Mutating an antibody Fv against a DUF4286 family protein

The target was a DUF4286 family protein from Actinomycetota: MPQAVYVVLTSPASPEREDEYNAWYDDVHLPEVTAVPGVTSARRYRMSEAQGRRFAELPGNHRYVALYHLDADDLAGVLDEIAARVADGRIVMSDALGADPAPVAVVFEAF

The starting Fv, numbered sequentially along each chain, was: VH: EVQLQQSGPGLVKPSQTLSLTCAISGDSIKKSLVFWNWIRQSPSRGLEWLGRTYPTYYGENDYAVSVKSRITINPDTSKNQFSLQLNSVTPEDTAVYYCARQEVLMNFWFASFTFDVWGQGTMVTVSS VL: QAVVTQPASVSGSPGQSITISCTGTSSDNYGFYFVSWYQQHPGKAPKLIIYEANKRPSGISYRFSGSKSGNTASLTISGLQAEDEANYYCSSFPQGHSFGGGTKVTVL

Backbone model:
């Protein structure tokens, strides 16, 4: 089956809501996305201070990333199911998630 | 143009099963990011969503809590139609029943949806 | 129980503008990005007239407009005409399959 990583860069809605954003993401959102068939694991990372100024800034200057590992015959179908569950409320969204700058998302396939 | 054509009996006796069918033309029941729904309307309850089917590889059906123990929605992909079965009906199930297409609209990683195409409606009366 | 609340009726004279409110009970304002409005004439199925709070499907008159602020969405009908007399329903995300109780619009 095709294997991939779904990379999602996000930020809190404001510095004051960062704890709320992280709690929601870790305790609610990450488990709900991981429950979608074809999502095998997930982990969140914060930009490391060890990086310093060695590299170019990310789009939107996001400092948090979620990595979801995908293993499925139909990767597009997994992504569509994630979208469907966001739409029907089985994947809960929070207004502690920043909309501007917009989240950045991309899928990379293993080769 | 997408159209939904409903069929099924308009009179059902109490304790029996209400059964309706919705035939789809102009679209595929297997279309990604499209849900196929049943909604009913009565004077006492207004518009009430009953459930939907999403017959894709990873898709799941979803039902309203109020009817979850009595409802089944079955897609028939070979006939491009889907059905409603509501068991153990009472006079409180008397309503106009609609099937409806619901398109999931993507905007980056946010999703939204609308009931953009409706069937003509079927008046179902539950009485002896 | 409905998640959203609408007034039972609104009336206006031909040529006037009227506004129908739809107020959510959710503490999460995220849902009001996705408010939809439906028009229903007697004996007919509902028809989608506004989606994503302020967008019109193809074929819907520019006289229908939508907006939102906080947990309240509004449908405005400008240049009121006799054929606008109908019931109007809102629905919202994340309870997108919960409808308001409906608003009867009367053209005087």
């Amino acid at each position: 089956m095709p294997q991939a990583v779904y990379v999602v860069l996000t930020s809190p809605a404001s510095p004051e809501r960062e704890d709320e954003y992280n709690a929601w993401y870790d305790d609610v959102h990450l488990p709900e996305v991981t429950a979608v068939p074809g999502v095998t694991s997930a982990r969140r990372y914060r930009m490391s201070e060890a990086q310093g100024r060695r590299f170019a800034e990310l789009p939107g200057n996001h400092r948090y990333v979620a990595l979801y590992h995908l293993d499925a015959d139909d990767l597009a179908g997994v992504l569509d199911e994630i979208a469907a569950r966001v739409a029907d409320g089985r994947i809960v969204m929070s207004d502690a998630l920043g909309a501007d700058p917009a989240p950045v998302a991309v899928v990379f396939e293993a080769f | 143009e997408v159209q939904l054509q409903q069929s099924g009996p308009g009179l059902v006796k109490p304790s029996q099963t209400l059964s309706l069918t919705c035939a789809i033309s102009g679209d595929s029941i297997k279309k990604s990011l499209v849900f196929w729904n049943w909604i009913r309307q009565s004077p006492s309850r207004g518009l009430e969503w009953l459930g939907r089917t999403y017959p894709t590889y990873y898709g799941e059906n979803d039902y309203a809590v109020s009817v979850k123990s009595r409802i089944t929605i079955n897609p028939d992909t070979s006939k491009n139609q889907f059905s409603l079965q509501l068991n153990s009906v009472t006079p409180e199930d008397t309503a106009v029943y609609y099937c409806a297409r619901q398109e999931v609209l993507m905007n980056f990683w946010f999703a939204s949806f609308t009931f953009d195409v409706w069937g003509q409606g079927t008046m179902v009366t539950v009485s002896s | 129980q409905a998640v959203v609340t609408q007034p039972a009726s609104v009336s206006g004279s031909p040529g006037q503008s009227i506004t129908i409110s739809c107020t959510g009970t959710s503490s999460d304002n995220y849902g009001f990005y996705f408010v939809s409005w439906y028009q229903q004439h007697p004996g007919k199925a509902p028809k989608l007239i506004i989606y994503e709070a302020n967008k019109r499907p193809s074929g819907i008159s520019y006289r229908f407009s939508g907006s939102k602020s906080g947990n309240t969405a509004s449908l405005t009908i400008s240049g009121l005409q006799a054929e606008d007399e109908a019931n109007y329903y809102c629905s919202s995300f994340p309870q997108g399959h919960s409808f308001g109780g409906g608003t009867k619009v009367t053209v005087l």

All structures and binding effects described here were predicted by computation, and none was measured.

The first trial made the light-chain mutation Y30R in CDR-L1, and the prediction was that engagement with the target would likely be preserved. Neither version settled into a reliable pose, so the exchange of an aromatic ring for a positive charge could not be read in terms of contacts. The starting design was retained.

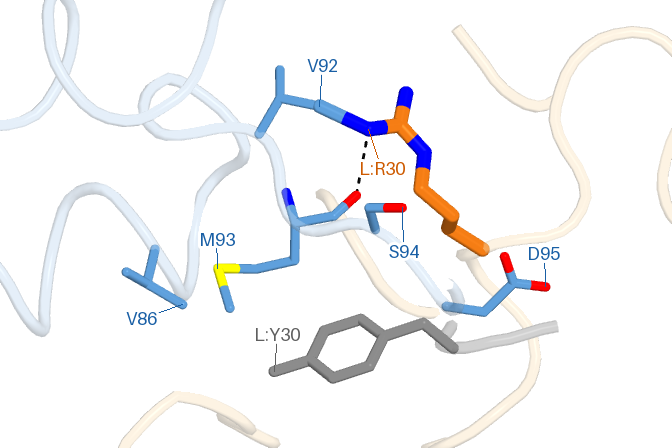
Light-chain Y30R is shown with the old side chain in gray, the new one in orange, and target V86, V92, M93, S94 and D95 in blue. In every panel, a dashed line is a polar contact in that particular model; the text counts only contacts that most of the models share.

With heavy-chain Y54L and G59Y, both in CDR-H2, the binder was expected to bind less avidly than the starting design. The pair removed a ring at one position and put one in place of a flexible glycine at another. The placement of the Fv remained uncertain, neither mutation could be blamed separately, and both were dropped.

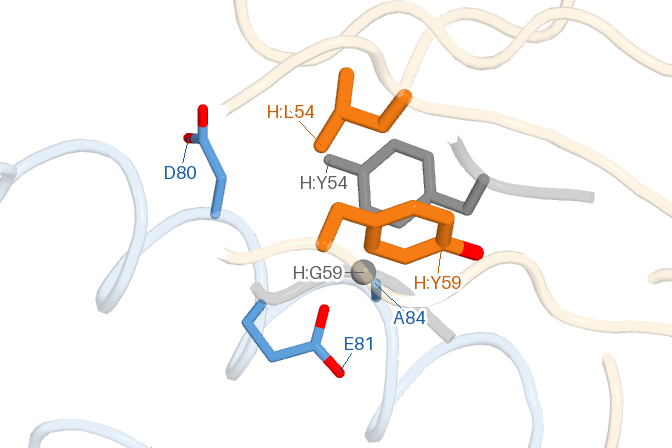
Heavy-chain Y54L and G59Y are shown with target D80, E81 and A84.

As far as predicted binding went, heavy-chain G59D on its own was detrimental. Again there was no dependable pose to inspect. Both trials that replaced this glycine fared worse, so the loop may have needed its backbone freedom, although only this trial isolated the position. The glycine stayed.

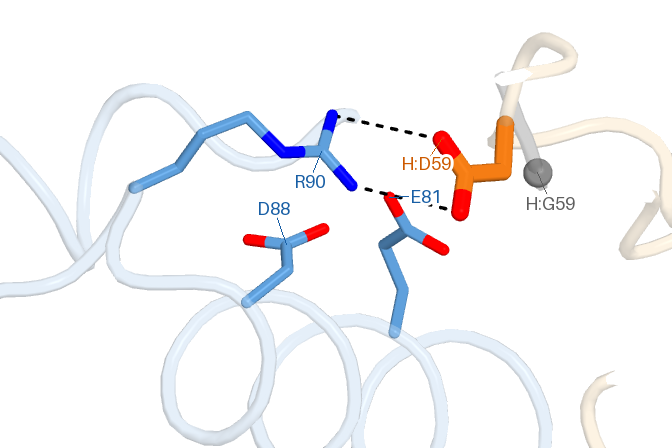
Heavy-chain G59D is shown with target E81, D88 and R90.

With light-chain F93R in place in CDR-L3, the binder was predicted to outperform the starting design. The Fv now adopted a well-defined pose, yet the arginine itself made no consistent contact with the target, so its contacts did not explain the gain. An indirect effect on the neighbouring loops was one possibility. This became the best design so far, and F93R was carried forward.

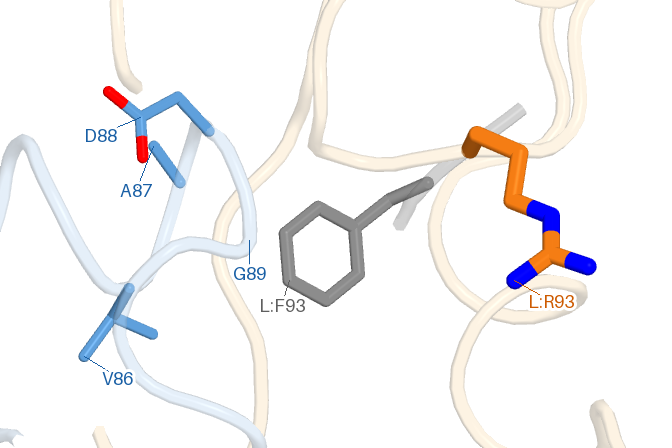
Light-chain F93R is shown with target V86, A87, D88 and G89.

When that design took on heavy-chain T56S in CDR-H2, its modelled engagement with the target was impaired. The threonine had no lasting contact with the target, but with serine the pose became uncertain again. Since the two differ by only a methyl group, the branched side chain perhaps helped to shape the loop. Threonine was kept.

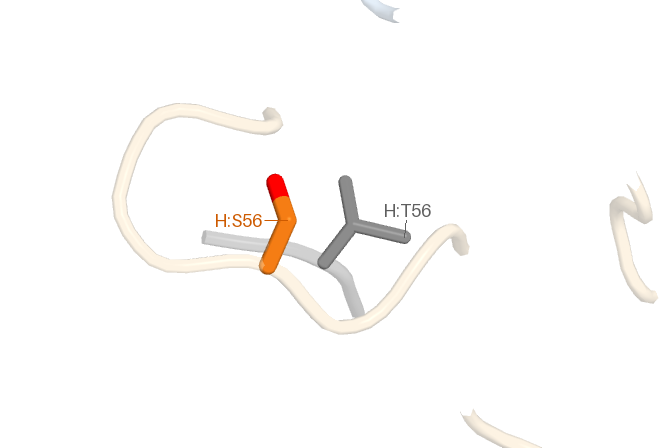
Heavy-chain T56S is shown, with no target residue near enough to be drawn.

With heavy-chain Y58I in CDR-H2 and light-chain P94R in CDR-L3, the binder was expected to bind far less avidly than the best design so far. The tyrosine had lain against target P37, A72, D74, G77 and V78 and hydrogen-bonded to the backbone of D73, while the proline had rested on target D88. After the change, no clear pose remained. Isoleucine lacks both the broad ring and the hydroxyl, and replacing a proline can loosen a loop, so either mutation, or both, could have been responsible. Neither was kept.

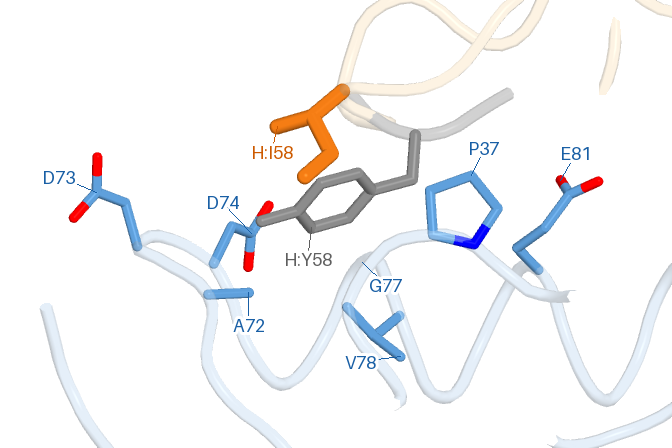
Heavy-chain Y58I is shown with target P37, A72, D73, D74, G77, V78 and E81.

For computed binding, the pairing of heavy-chain E60Y in CDR-H2 with heavy-chain W109Y in CDR-H3 was strongly beneficial. The pose shifted. Where the tryptophan had touched only target A99, the new Y109 nestled among target Y6, V8, H29, M93 and P103 and formed a hydrogen bond to H29. The smaller ring plausibly fitted this largely hydrophobic pocket better, with a hydroxyl suited to the histidine. At heavy-chain position 60, the glutamate's salt bridges to target R85 and R90 gave way to a tyrosine lying against target D88 and R90.

Elsewhere, heavy-chain L33 reached target A84, and heavy-chain F110 picked up target A99 and P103. Heavy-chain R52 lost a salt bridge to target D88 but also escaped the like charge of target R90, and heavy-chain Y57 left target D74. The pocket was a tempting explanation, but the two mutations came together and the credit could not be divided. Both were carried forward.

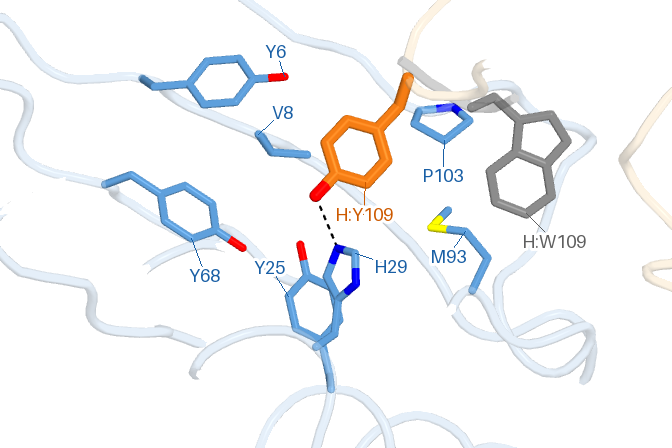
Heavy-chain W109Y is shown with target Y6, V8, Y25, H29, Y68, M93 and P103, with the old binder superposed on the new pose.

With heavy-chain F110W in place in CDR-H3, the binder was predicted to fall far short of the best design so far. The phenylalanine had sat on a hydrophobic patch formed by target M93, L97, A99 and P103. Tryptophan only grazed A99, and light-chain Y30 also lost its contact with target M93. The larger ring system was probably too bulky to seat in the same place, and the mutation was discarded.

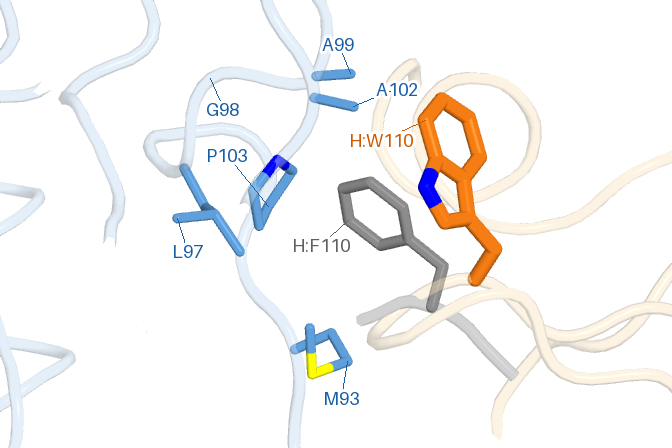
Heavy-chain F110W is shown with target M93, L97, G98, A99, A102 and P103.

When the binder took on heavy-chain F110H, its predicted engagement was severely impaired. In place of the phenylalanine's close fit, histidine merely brushed target A99, A102 and P103. Its neighbours suffered too, as heavy-chain F108 came away from target A102 and heavy-chain Y109 from target Y6. A larger ring and a smaller, more polar one had now both done poorly, suggesting that the patch needed phenylalanine's size as well as its nonpolar character. F110 stayed.

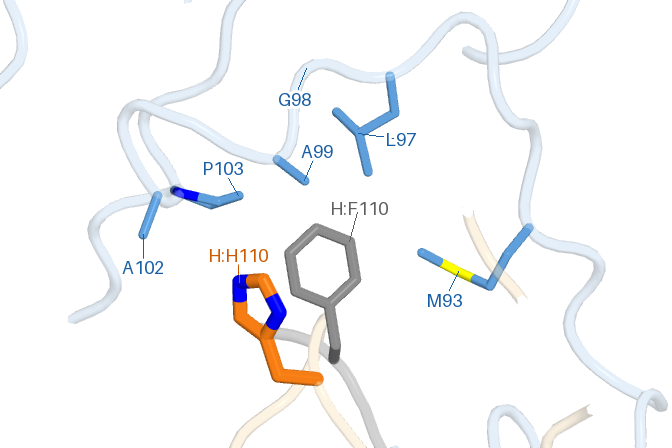
Heavy-chain F110H is shown with target M93, L97, G98, A99, A102 and P103.

As far as modelled binding went, heavy-chain F113L in CDR-H3 was beneficial. The phenylalanine had contacted target A87, whereas leucine lay against both A87 and D88, although heavy-chain L33 lost touch with target A84. A compact aliphatic side chain may have fitted the end of this target helix more easily than a rigid ring. The leucine variant became the best design so far.

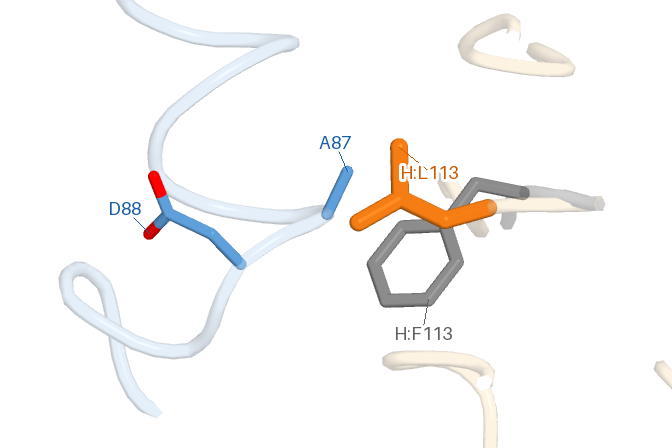
Heavy-chain F113L is shown with target A87 and D88.

With light-chain Y30L in place, the binder was predicted to roughly match the best design so far. The tyrosine had leaned on target M93, while leucine found no regular partner, and heavy-chain Y58 also lost its contact with target E81. Those contacts apparently contributed little, but nothing was gained and the tyrosine remained.

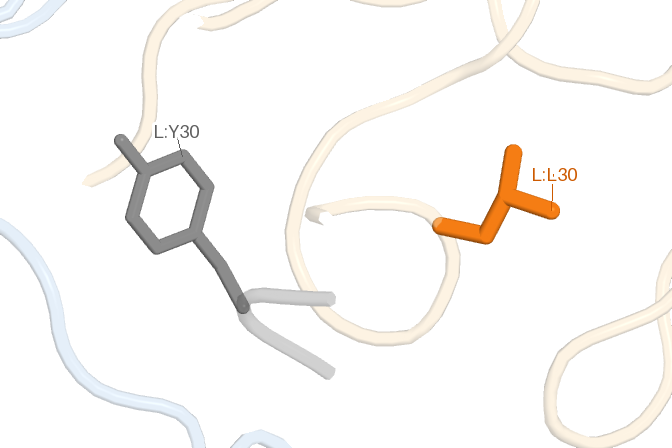
Light-chain Y30L is shown with the old binder superposed on the new pose and no target residue near enough to be drawn.

With heavy-chain Y60S, the binder was expected to bind the target less avidly. In the best design so far the tyrosine lay against target R90, which serine could scarcely reach. The short polar side chain probably offered too little surface to the long arm of the arginine. The mutation was not kept.

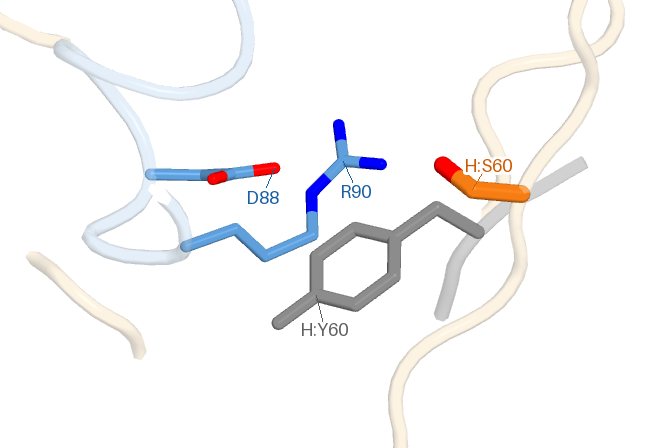
Heavy-chain Y60S is shown with target D88 and R90.

For predicted binding, heavy-chain Y60V was neutral. Valine kept the contact with target R90. Heavy-chain L33 gained target A83 and A84, and heavy-chain F35 gained target A87, while light-chain Y30 parted from target M93. Set beside the serine result, this suggested that position 60 needed enough nonpolar bulk to meet the arginine, though not necessarily a ring. The design kept its tyrosine.

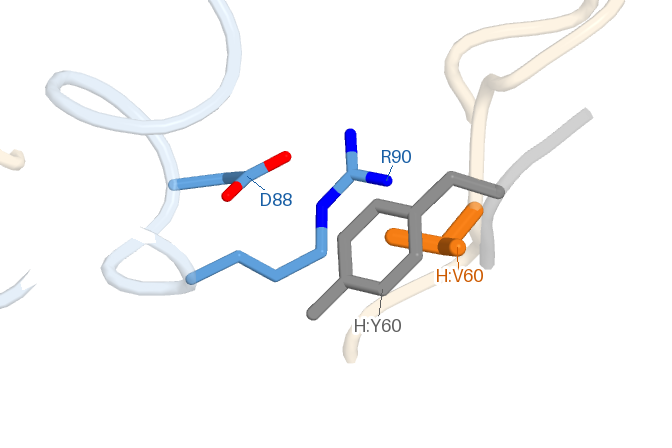
Heavy-chain Y60V is shown with target D88 and R90.

With light-chain Y30Q in place, the binder was computed to be about level with the best design so far. Glutamine traded the tyrosine's contact with target M93 for a hydrogen bond to the backbone of target S94. Heavy-chain L33 picked up target A83 and A84, and heavy-chain F35 reached target A87, while heavy-chain A111 lost target V86. The position seemed tolerant of quite different chemistry, and the mutation was not adopted.

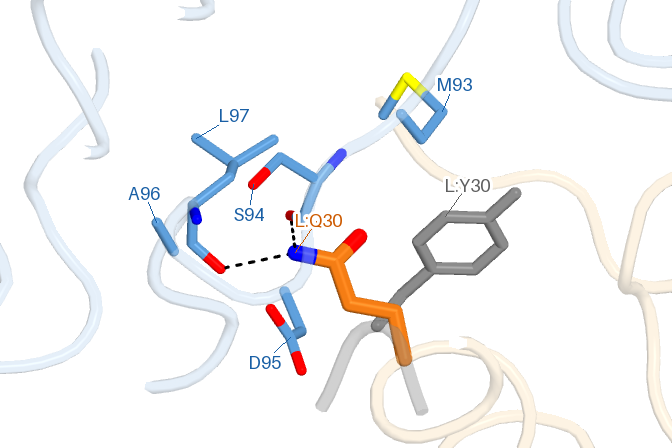
Light-chain Y30Q is shown with target M93, S94, D95, A96 and L97.

The best design overall carried light-chain F93R and heavy-chain E60Y, W109Y and F113L. It had a confidently modelled interface and was predicted to bind far better than the starting Fv: VH: EVQLQQSGPGLVKPSQTLSLTCAISGDSIKKSLVFWNWIRQSPSRGLEWLGRTYPTYYGYNDYAVSVKSRITINPDTSKNQFSLQLNSVTPEDTAVYYCARQEVLMNFYFASLTFDVWGQGTMVTVSS VL: QAVVTQPASVSGSPGQSITISCTGTSSDNYGFYFVSWYQQHPGKAPKLIIYEANKRPSGISYRFSGSKSGNTASLTISGLQAEDEANYYCSSRPQGHSFGGGTKVTVL

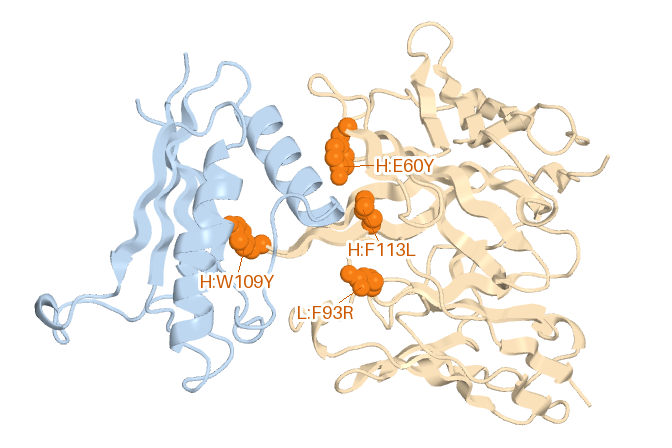
The whole final complex is shown with the target in pale blue, the binder in pale orange and the side chains that differ from the start as orange spheres.

The predictions favored an interface carried mainly by CDR-H3. That meant tyrosine at heavy-chain 109 in the pocket around target H29, phenylalanine at 110 on the hydrophobic patch around target L97, and leucine at 113 against target A87 and D88. In CDR-H2 they favored tyrosine or valine at heavy-chain 60 against target R90, along with keeping T56 and G59. Arginine was preferred to phenylalanine at light-chain 93 despite having no stable contact, while light-chain 30 accepted every replacement tried.

The changes to avoid, by the same predictions, were a bulkier or more polar ring at heavy-chain 110 and a side chain as small and polar as serine at heavy-chain 60. Heavy-chain Y54 and Y58 and light-chain P94 also seemed best left alone, although each was changed only as part of a pair.